# Minibinder variants against a phage gp6-like connector protein

The target is the phage gp6-like head-tail connector protein from Laribacter hongkongensis.

Target sequence: MAEPVTLEEARLHLRVDHTDEDALIGSLIIAARELAEHETGRVFSTDWPAGDVPASIRQWMLLTIGTLYANRETLVQGQQTELPRSVCDGLLDPWRTYT

Starting binder: SEEEDERRLAEISREFRELWREFGGLRRARDASPEEREEFRRRFRRLAREYYELYGRLSRRARRARRPPPRILDDPELQRLFARLMVLYIRLRQ

Predicted complex (target, then binder):
Amino acid sequence: MAEPVTLEEARLHLRVDHTDEDALIGSLIIAARELAEHETGRVFSTDWPAGDVPASIRQWMLLTIGTLYANRETLVQGQQTELPRSVCDGLLDPWRTYT
Amino acid sequence: SEEEDERRLAEISREFRELWREFGGLRRARDASPEEREEFRRRFRRLAREYYELYGRLSRRARRARRPPPRILDDPELQRLFARLMVLYIRLRQ
Repeated sequence: MAEPVTLEEARLHLRVDHTDEDALIGSLIIAARELAEHETGRVFSTDWPAGDVPASIRQWMLLTIGTLYANRETLVQGQQTELPRSVCDGLLDPWRTYT
Repeated sequence: SEEEDERRLAEISREFRELWREFGGLRRARDASPEEREEFRRRFRRLAREYYELYGRLSRRARRARRPPPRILDDPELQRLFARLMVLYIRLRQ
């Protein structure tokens, strides 16, 4: 299964106009997907085998990728610039499972 | 130099594997101690900053030279390892 966010989509969101960091950005895409799967309690390849992951989850992933990419010093210093939790939860809450 | 950057990046890759070996199981424990969280976060932050810096330098240098980036930058194992450590780093903030 392909990742819900492609490298091309991530580069566009990050405003990156080259492919030099594709492997690094690829790592961020993987991390964002694993985080979203953890938060929702889902395996996306099982729940959406055609790759049609809901738009709100894809938006959450893009925001997470942007945060990790743009705020590398925040990661190093242990602080993060994040959206308010209510906004982030609102993107994922409709898709959470409670099994 | 480029050779030094590549050697250091290979060393960082090994340090990421060591870090995952030592702390990758904390997810299963659920009750990681504050000391374990702080040690992991401190070590990962230091390595991650250096990784970002080396990756950026090597990638830009290869682009200017119109050459493929060094093979270590395109290593799928390193990509997945870094992603897993990042996930652990974020989850242990809670």

All structures and binding effects here are computed predictions that only experiments could confirm.

## 1. Positions 49, 84 and 89

The binder takes glutamate in place of Arg49, tyrosine in place of Arg84 and histidine in place of Tyr89. Arg49 rests against target Val76, Arg84 grazes target Glu34, and Tyr89 lies on target Leu75.

The result is a predicted loss, with no reliable placement on the target. Histidine may cover the leucine less well, though the mutations' effects cannot be separated.

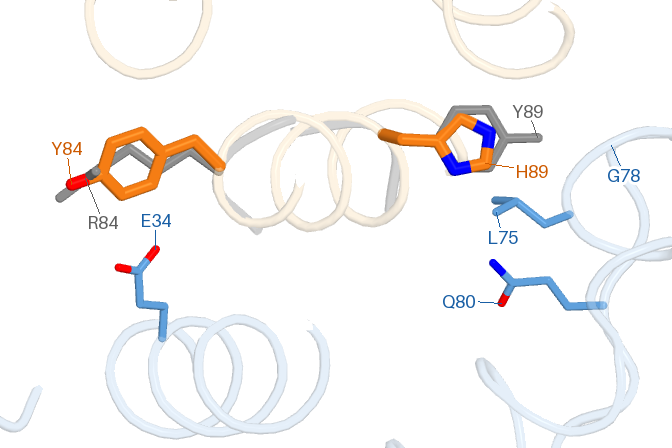
Histidine in place of Tyr89 and tyrosine in place of Arg84, overlaid on the parent pose near target Leu75 and Glu34, with old side chains gray, new ones orange and target residues blue. These views use one predicted model apiece and draw its polar contacts as dashes; a bond that most other predictions lack is treated as absent in the text.

## 2. Positions 63, 80 and 87

This variant has methionine in place of Arg63, valine in place of Arg80 and histidine in place of Val87. Arg63 forms a salt bridge with target Asp20, Arg80 brushes target Ile30, and Val87 sits against target Ala31 and Leu35.

The modelled interaction gets weaker and the pose is uncertain. Methionine cannot form the salt bridge, and histidine may be too bulky for valine's site.

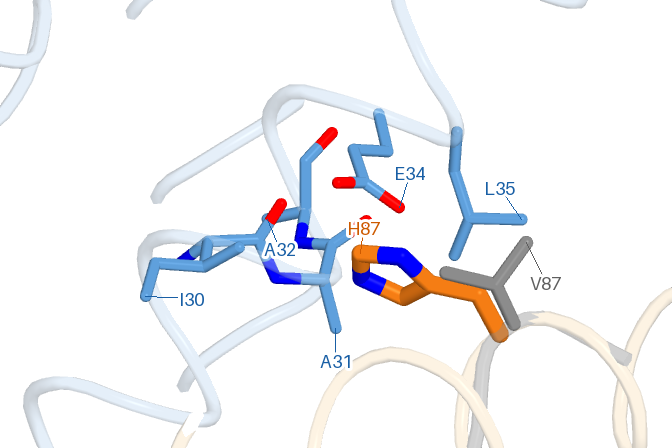
Histidine in place of Val87, overlaid on the parent pose beside target Ala31 and Leu35.

## 3. Positions 27, 49 and 63

The mutations are asparagine in place of Arg27, methionine in place of Arg49 and tyrosine in place of Arg63. Arg27 has no lasting target contact, while Arg49 meets target Val76 and Arg63 pairs with target Asp20.

The variant is predicted to bind worse, without a dependable pose. Removing the charge opposite Asp20 is again a possible cause.

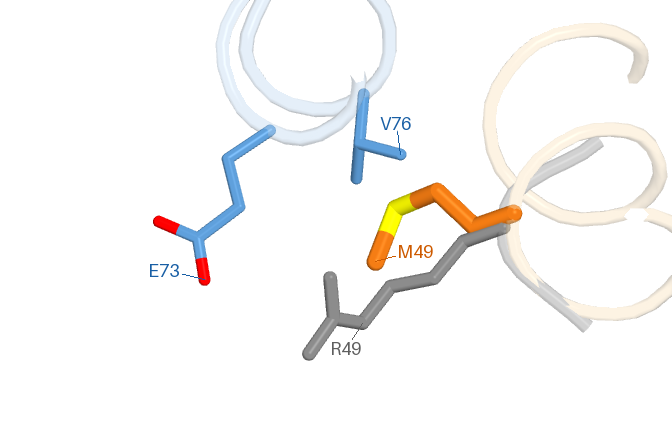
Methionine in place of Arg49, overlaid on the parent pose near target Glu73 and Val76.

## 4. Positions 63, 73 and 79

Here the binder carries serine in place of Arg63, phenylalanine in place of Leu73 and arginine in place of Gln79. Arg63 pairs with target Asp20, and Leu73, in a loop, skims target Ala23. Gln79 touches Ala23 too, and its backbone hydrogen-bonds to target Ser27.

Binding is predicted to weaken, and no clear pose emerges. Serine gives up the salt bridge, and the larger side chains may crowd the target helix.

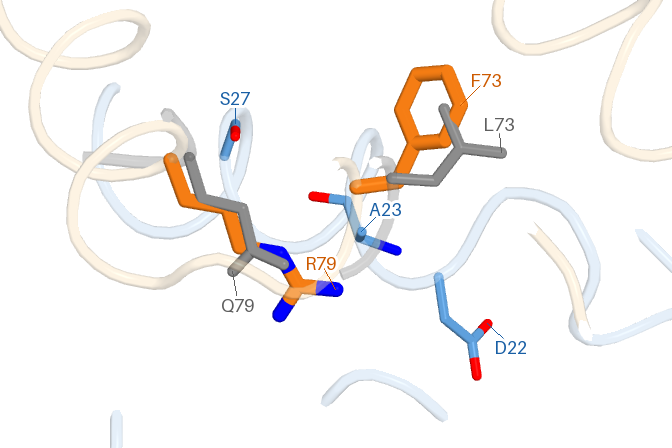
Arginine in place of Gln79 and phenylalanine in place of Leu73, overlaid on the parent pose near target Ala23 and Ser27.

## 5. Positions 51, 82 and 90

This variant puts valine in place of Tyr51, leucine in place of Phe82 and threonine in place of Ile90. Tyr51 grazes target Leu24, Phe82 presses against it, and Ile90 contacts target Leu35 and Leu68.

A predicted loss follows, with the placement unresolved. Each new side chain is smaller, which probably leaves these leucines less covered.

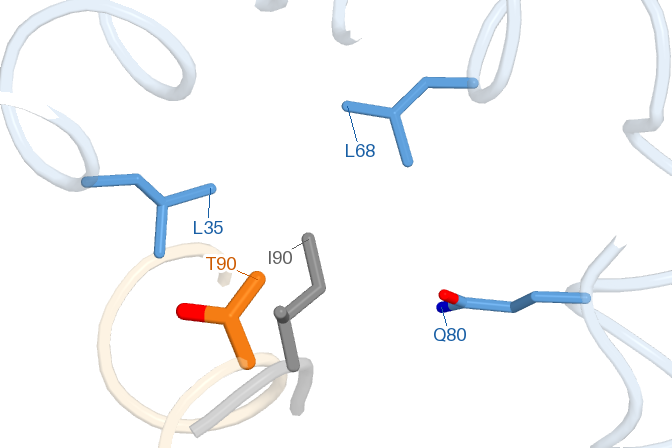
Threonine in place of Ile90, overlaid on the parent pose beside target Leu35 and Leu68.

## 6. Positions 41, 52 and 63

The binder receives lysine in place of Arg41, phenylalanine in place of Tyr52 and glycine in place of Arg63. Arg41 makes no consistent contact, Tyr52 lies against target Leu24, Arg72 and Leu75, and Arg63 pairs with target Asp20.

It is predicted to bind more weakly, in an uncertain pose. Every replacement of Arg63 so far accompanies a loss, suggesting that its charge matters, although it never changes alone.

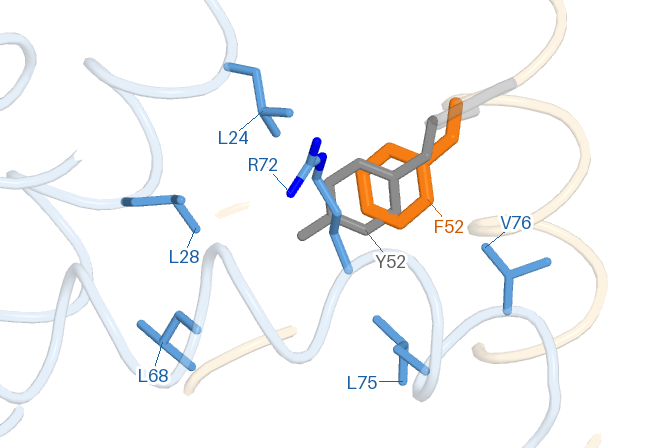
Phenylalanine in place of Tyr52, among target Leu24, Arg72 and Leu75.

## 7. Positions 59, 80 and 83

The mutations are histidine in place of Ser59, lysine in place of Arg80 and lysine in place of Ala83. Ser59 hydrogen-bonds to the backbone of target Asp20, Arg80 brushes target Ile30, and Ala83 nestles against target Ser27, Ile30 and Ala31.

The modelled interaction weakens, leaving no trustworthy pose. A long, charged lysine may not fit where alanine lets the helices approach closely.

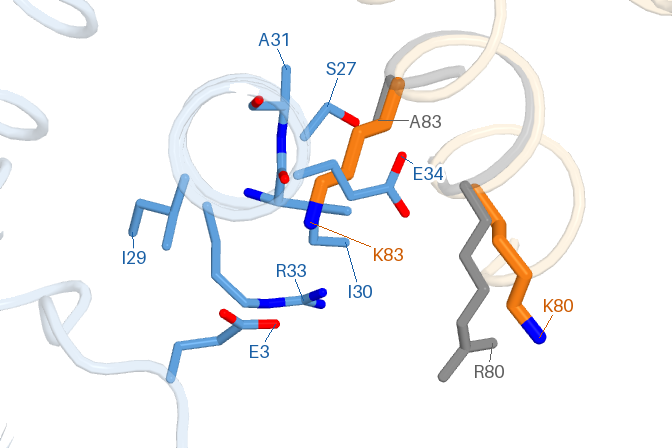
Lysine in place of both Ala83 and Arg80, overlaid on the parent pose near target Ser27, Ile30 and Ala31.

## 8. Positions 45 and 48

This variant has lysine in place of Arg45 and isoleucine in place of Ala48. Both original residues lightly touch target Leu75, and Arg45 also grazes target Gly78.

It is predicted to bind worse and has no well-defined pose. Such faint contacts offer little explanation, though isoleucine may need more room than is available.

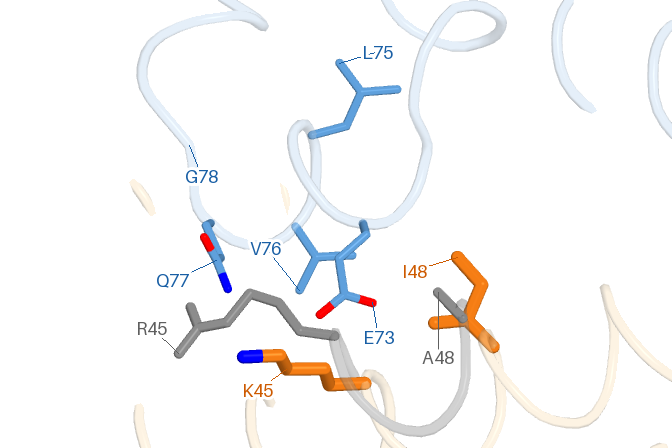
Lysine in place of Arg45 and isoleucine in place of Ala48, near target Leu75, Val76 and Gly78.

## 9. Positions 49, 55 and 74

The binder takes lysine in place of Arg49, threonine in place of Tyr55 and alanine in place of Asp74. Arg49 meets target Val76, and Asp74 has no stable contact. Tyr55 covers target Glu21, Ala23 and Leu24, hydrogen-bonding to the backbone of the latter two.

This is a predicted gain, and the variant becomes the parent sequence. Lys49 keeps the Val76 contact, Thr55 touches only Ala23, and Ala74 still makes no lasting contact. Elsewhere, binder Tyr51 hydrogen-bonds to target Ser27, binder Arg60 reaches target Asp20, and binder Arg84 forms a salt bridge with target Glu34. Binder Gln79 and Ala83 lose their packing against target Ala23 and Ser27, respectively. Removing the bulky ring may let the helices settle differently, but no mutation is tested alone.

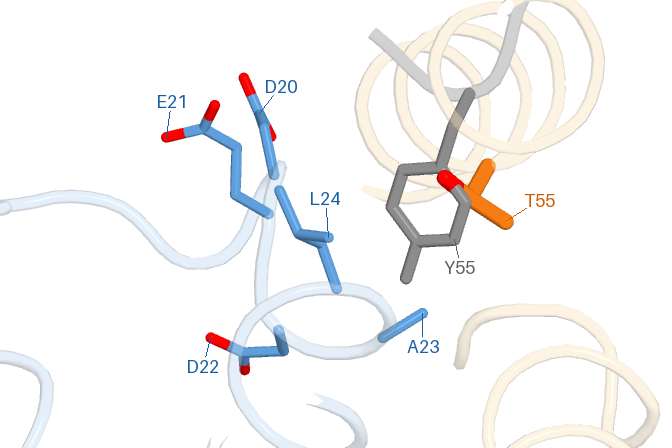
Threonine in place of Tyr55, beside target Glu21, Ala23 and Leu24.

## 10. Positions 60 and 84

The mutations are lysine in place of Arg60, which leans on target Asp20, and lysine in place of Arg84, which pairs with target Glu34.

The predicted loss is large, and the pose becomes unreliable. Charge is preserved, so arginine's reach and broad hydrogen-bonding group may matter at one or both sites.

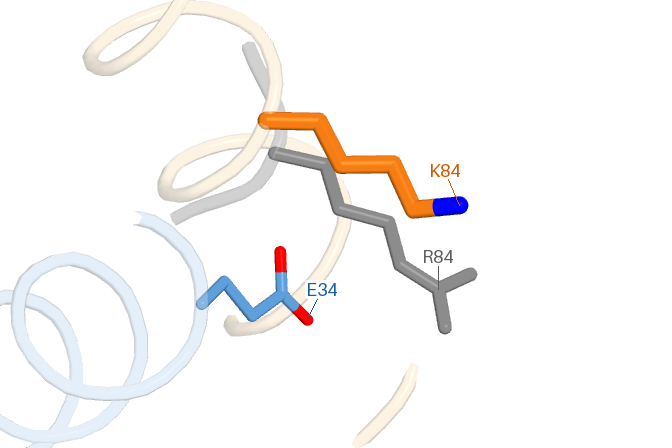
Lysine in place of Arg84, next to target Glu34.

## 11. Position 87

The only mutation is glutamine in place of Val87, which contacts target Ala31 and Leu35.

The variant is predicted to bind far more weakly, with no credible pose. Glutamine is probably too long for this close contact between helices.

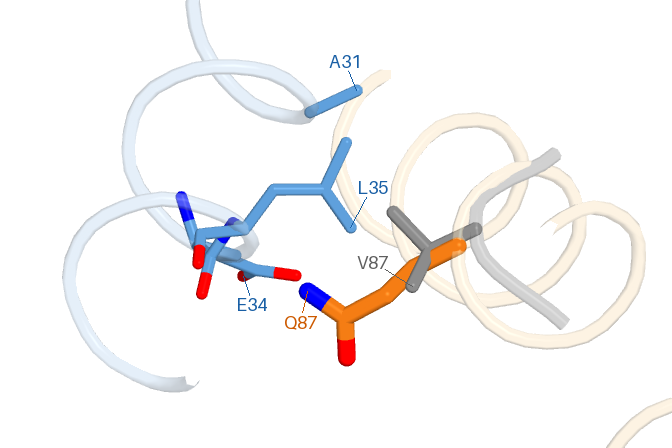
Glutamine in place of Val87, near target Ala31, Glu34 and Leu35.

## 12. Position 93

This variant has histidine in place of Arg93, which in the parent touches target Gln80 and hydrogen-bonds to the backbone of target Thr81.

It is predicted to bind more tightly and becomes the parent sequence. His93 makes no persistent target contact in this model, so the contacts do not explain the gain.

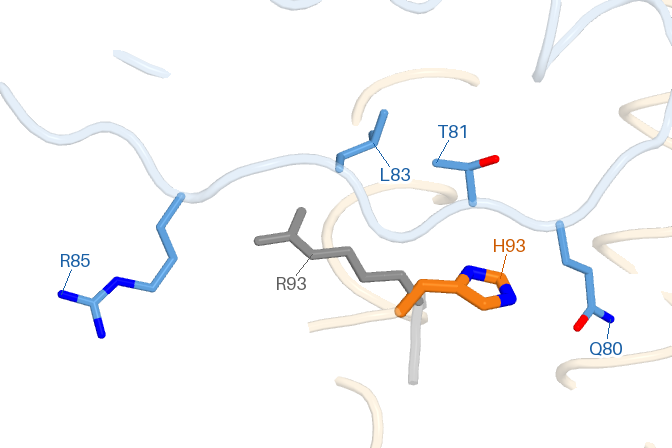
Histidine in place of Arg93, near target Gln80 and Thr81.

## 13. Positions 49 and 87

The binder carries arginine in place of Lys49 and asparagine in place of Val87. Lys49 rests on target Val76, and Val87 on target Ala31 and Leu35.

Predicted binding is essentially unchanged, so the parent sequence stays. Arg49 only skims target Val76 and Gln77. Asn87 keeps both of valine's contacts and hydrogen-bonds to the Ala31 backbone, while binder Gln79 gains packing against target Ser27. Asparagine is polar but shorter than glutamine or histidine, suggesting that size matters more than polarity here, unless Arg49 masks a cost.

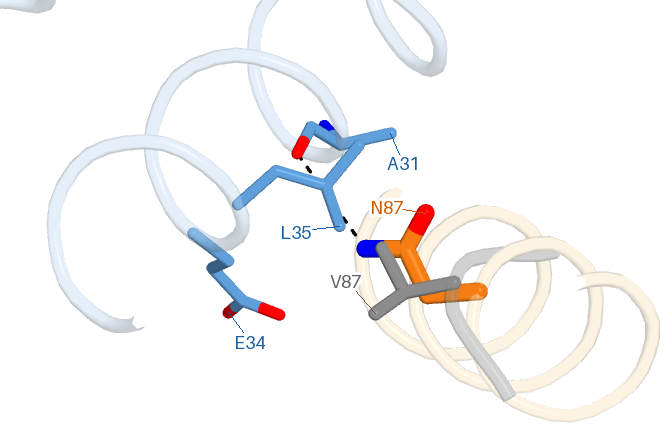
Asparagine in place of Val87, beside target Ala31 and Leu35.

## 14. Positions 49 and 86

The mutations are arginine in place of Lys49, which touches target Val76, and leucine in place of Met86, which in this parent touches target Leu28.

The modelled interaction gets stronger, and both are carried forward. Leu86 contacts target Leu75, while Arg49 has no steady partner. Binder Gln79 loses a hydrogen bond to the backbone of target Ala23, and binder Phe82 leaves target Leu24. The less flexible leucine may suit this hydrophobic surface, although its effect is not isolated.

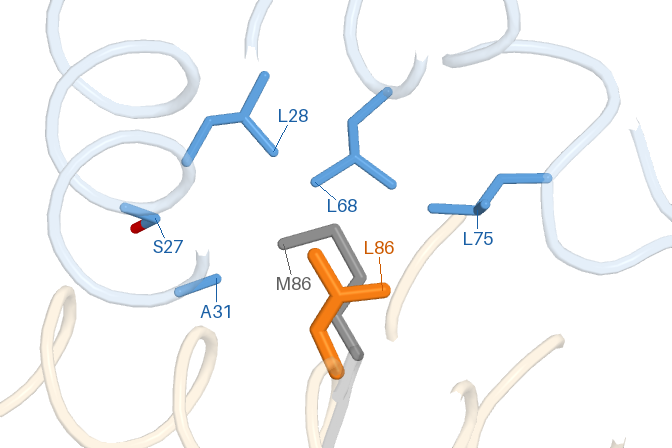
Leucine in place of Met86, near target Leu28, Leu68 and Leu75.

## 15. Positions 12, 20 and 59

This variant puts leucine in place of Ile12, glycine in place of Trp20 and glycine in place of Ser59. The first two have no regular target contact, while Ser59 touches target Asp20 and hydrogen-bonds to its backbone.

It is predicted to bind better and becomes the parent sequence. Leu12 and Gly20 still lack target contacts, and Gly59 only grazes Asp20. Binder Tyr52, Leu73 and His93 gain contacts with target Val76, Ala23 and Glu82, respectively. The serine's hydrogen bond appears dispensable, and the gain may reflect a small shift in how the binder sits.

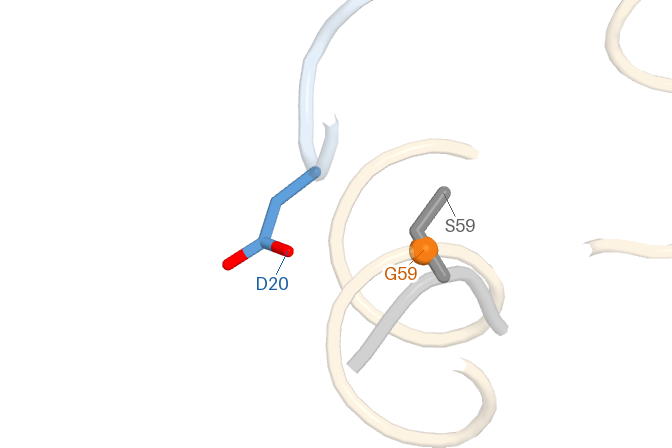
Glycine in place of Ser59, next to target Asp20.

## 16. Positions 73 and 90

The binder takes tyrosine in place of Leu73, which contacts target Ala23, and alanine in place of Ile90, which contacts target Leu35, Leu68 and Leu83.

The outcome is a predicted loss, so the parent sequence stays. Tyr73 keeps the Ala23 contact and hydrogen-bonds to the backbone of target Thr19, Asp20, Asp22 and Ala23, while Ala90 retains only Leu83. Binder Gln79 regains its hydrogen bond to Ala23 and binder Leu86 reaches Leu68, but binder Ala83 loses target Ser27. As with threonine earlier, shrinking position 90 may cost hydrophobic packing, here more than the new hydrogen bonds repay.

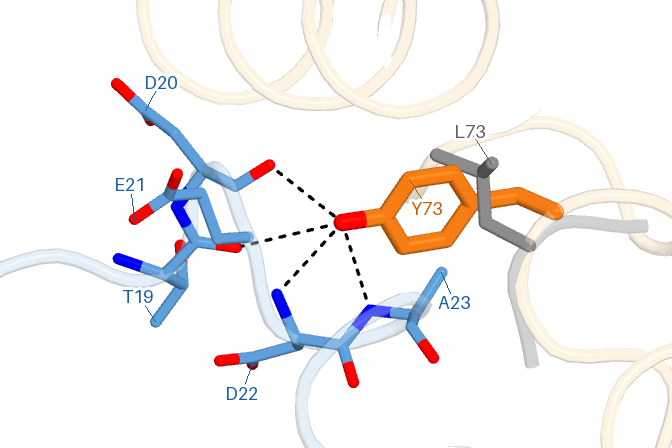
Tyrosine in place of Leu73, beside target Thr19, Asp20, Asp22 and Ala23.

## The final design and what the target favors

Variant 15 is the best design, predicted to bind far better than the start and with a confidently modelled interface. It carries Leu12, Gly20, Thr55, Gly59, Ala74, Leu86 and His93, with position 49 back to arginine.

Final binder: SEEEDERRLAELSREFRELGREFGGLRRARDASPEEREEFRRRFRRLAREYYELTGRLGRRARRARRPPPRILADPELQRLFARLLVLYIRLHQ

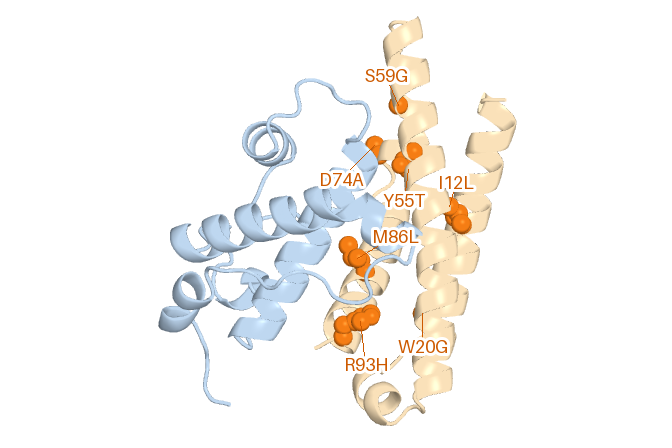
The final complex, with the target pale blue, the binder pale orange and side chains that differ from the start as orange spheres.

The predictions favor an interface carried by the binder's third and fourth helices. On the fourth, small Ala83 and compact Val87 fit around target Ala31, while the larger hydrophobic Ile90 covers target Leu35, Leu68 and Leu83. Binder Tyr52 lies on target Leu24, Arg72 and Val76, and binder Tyr89 on target Leu75. Threonine at binder position 55, glycine at 59 and leucine at 86 each arrive in predicted gains shared with other mutations.

Polar contacts surround this packing. Binder Arg60 and Arg63 meet target Asp20, binder Arg84 pairs with target Glu34, and binder Tyr51 and Arg91 hydrogen-bond to target Ser27 and His38, respectively. Histidine is favored over arginine at binder position 93, and in the final model it touches target Thr81 and Glu82.

The predictions argue most clearly against glutamine at binder position 87 and against exchanging Arg60 and Arg84 together for lysine. More tentatively, they disfavor enlarging Ala83, shrinking Ile90 or removing the charge of Arg63.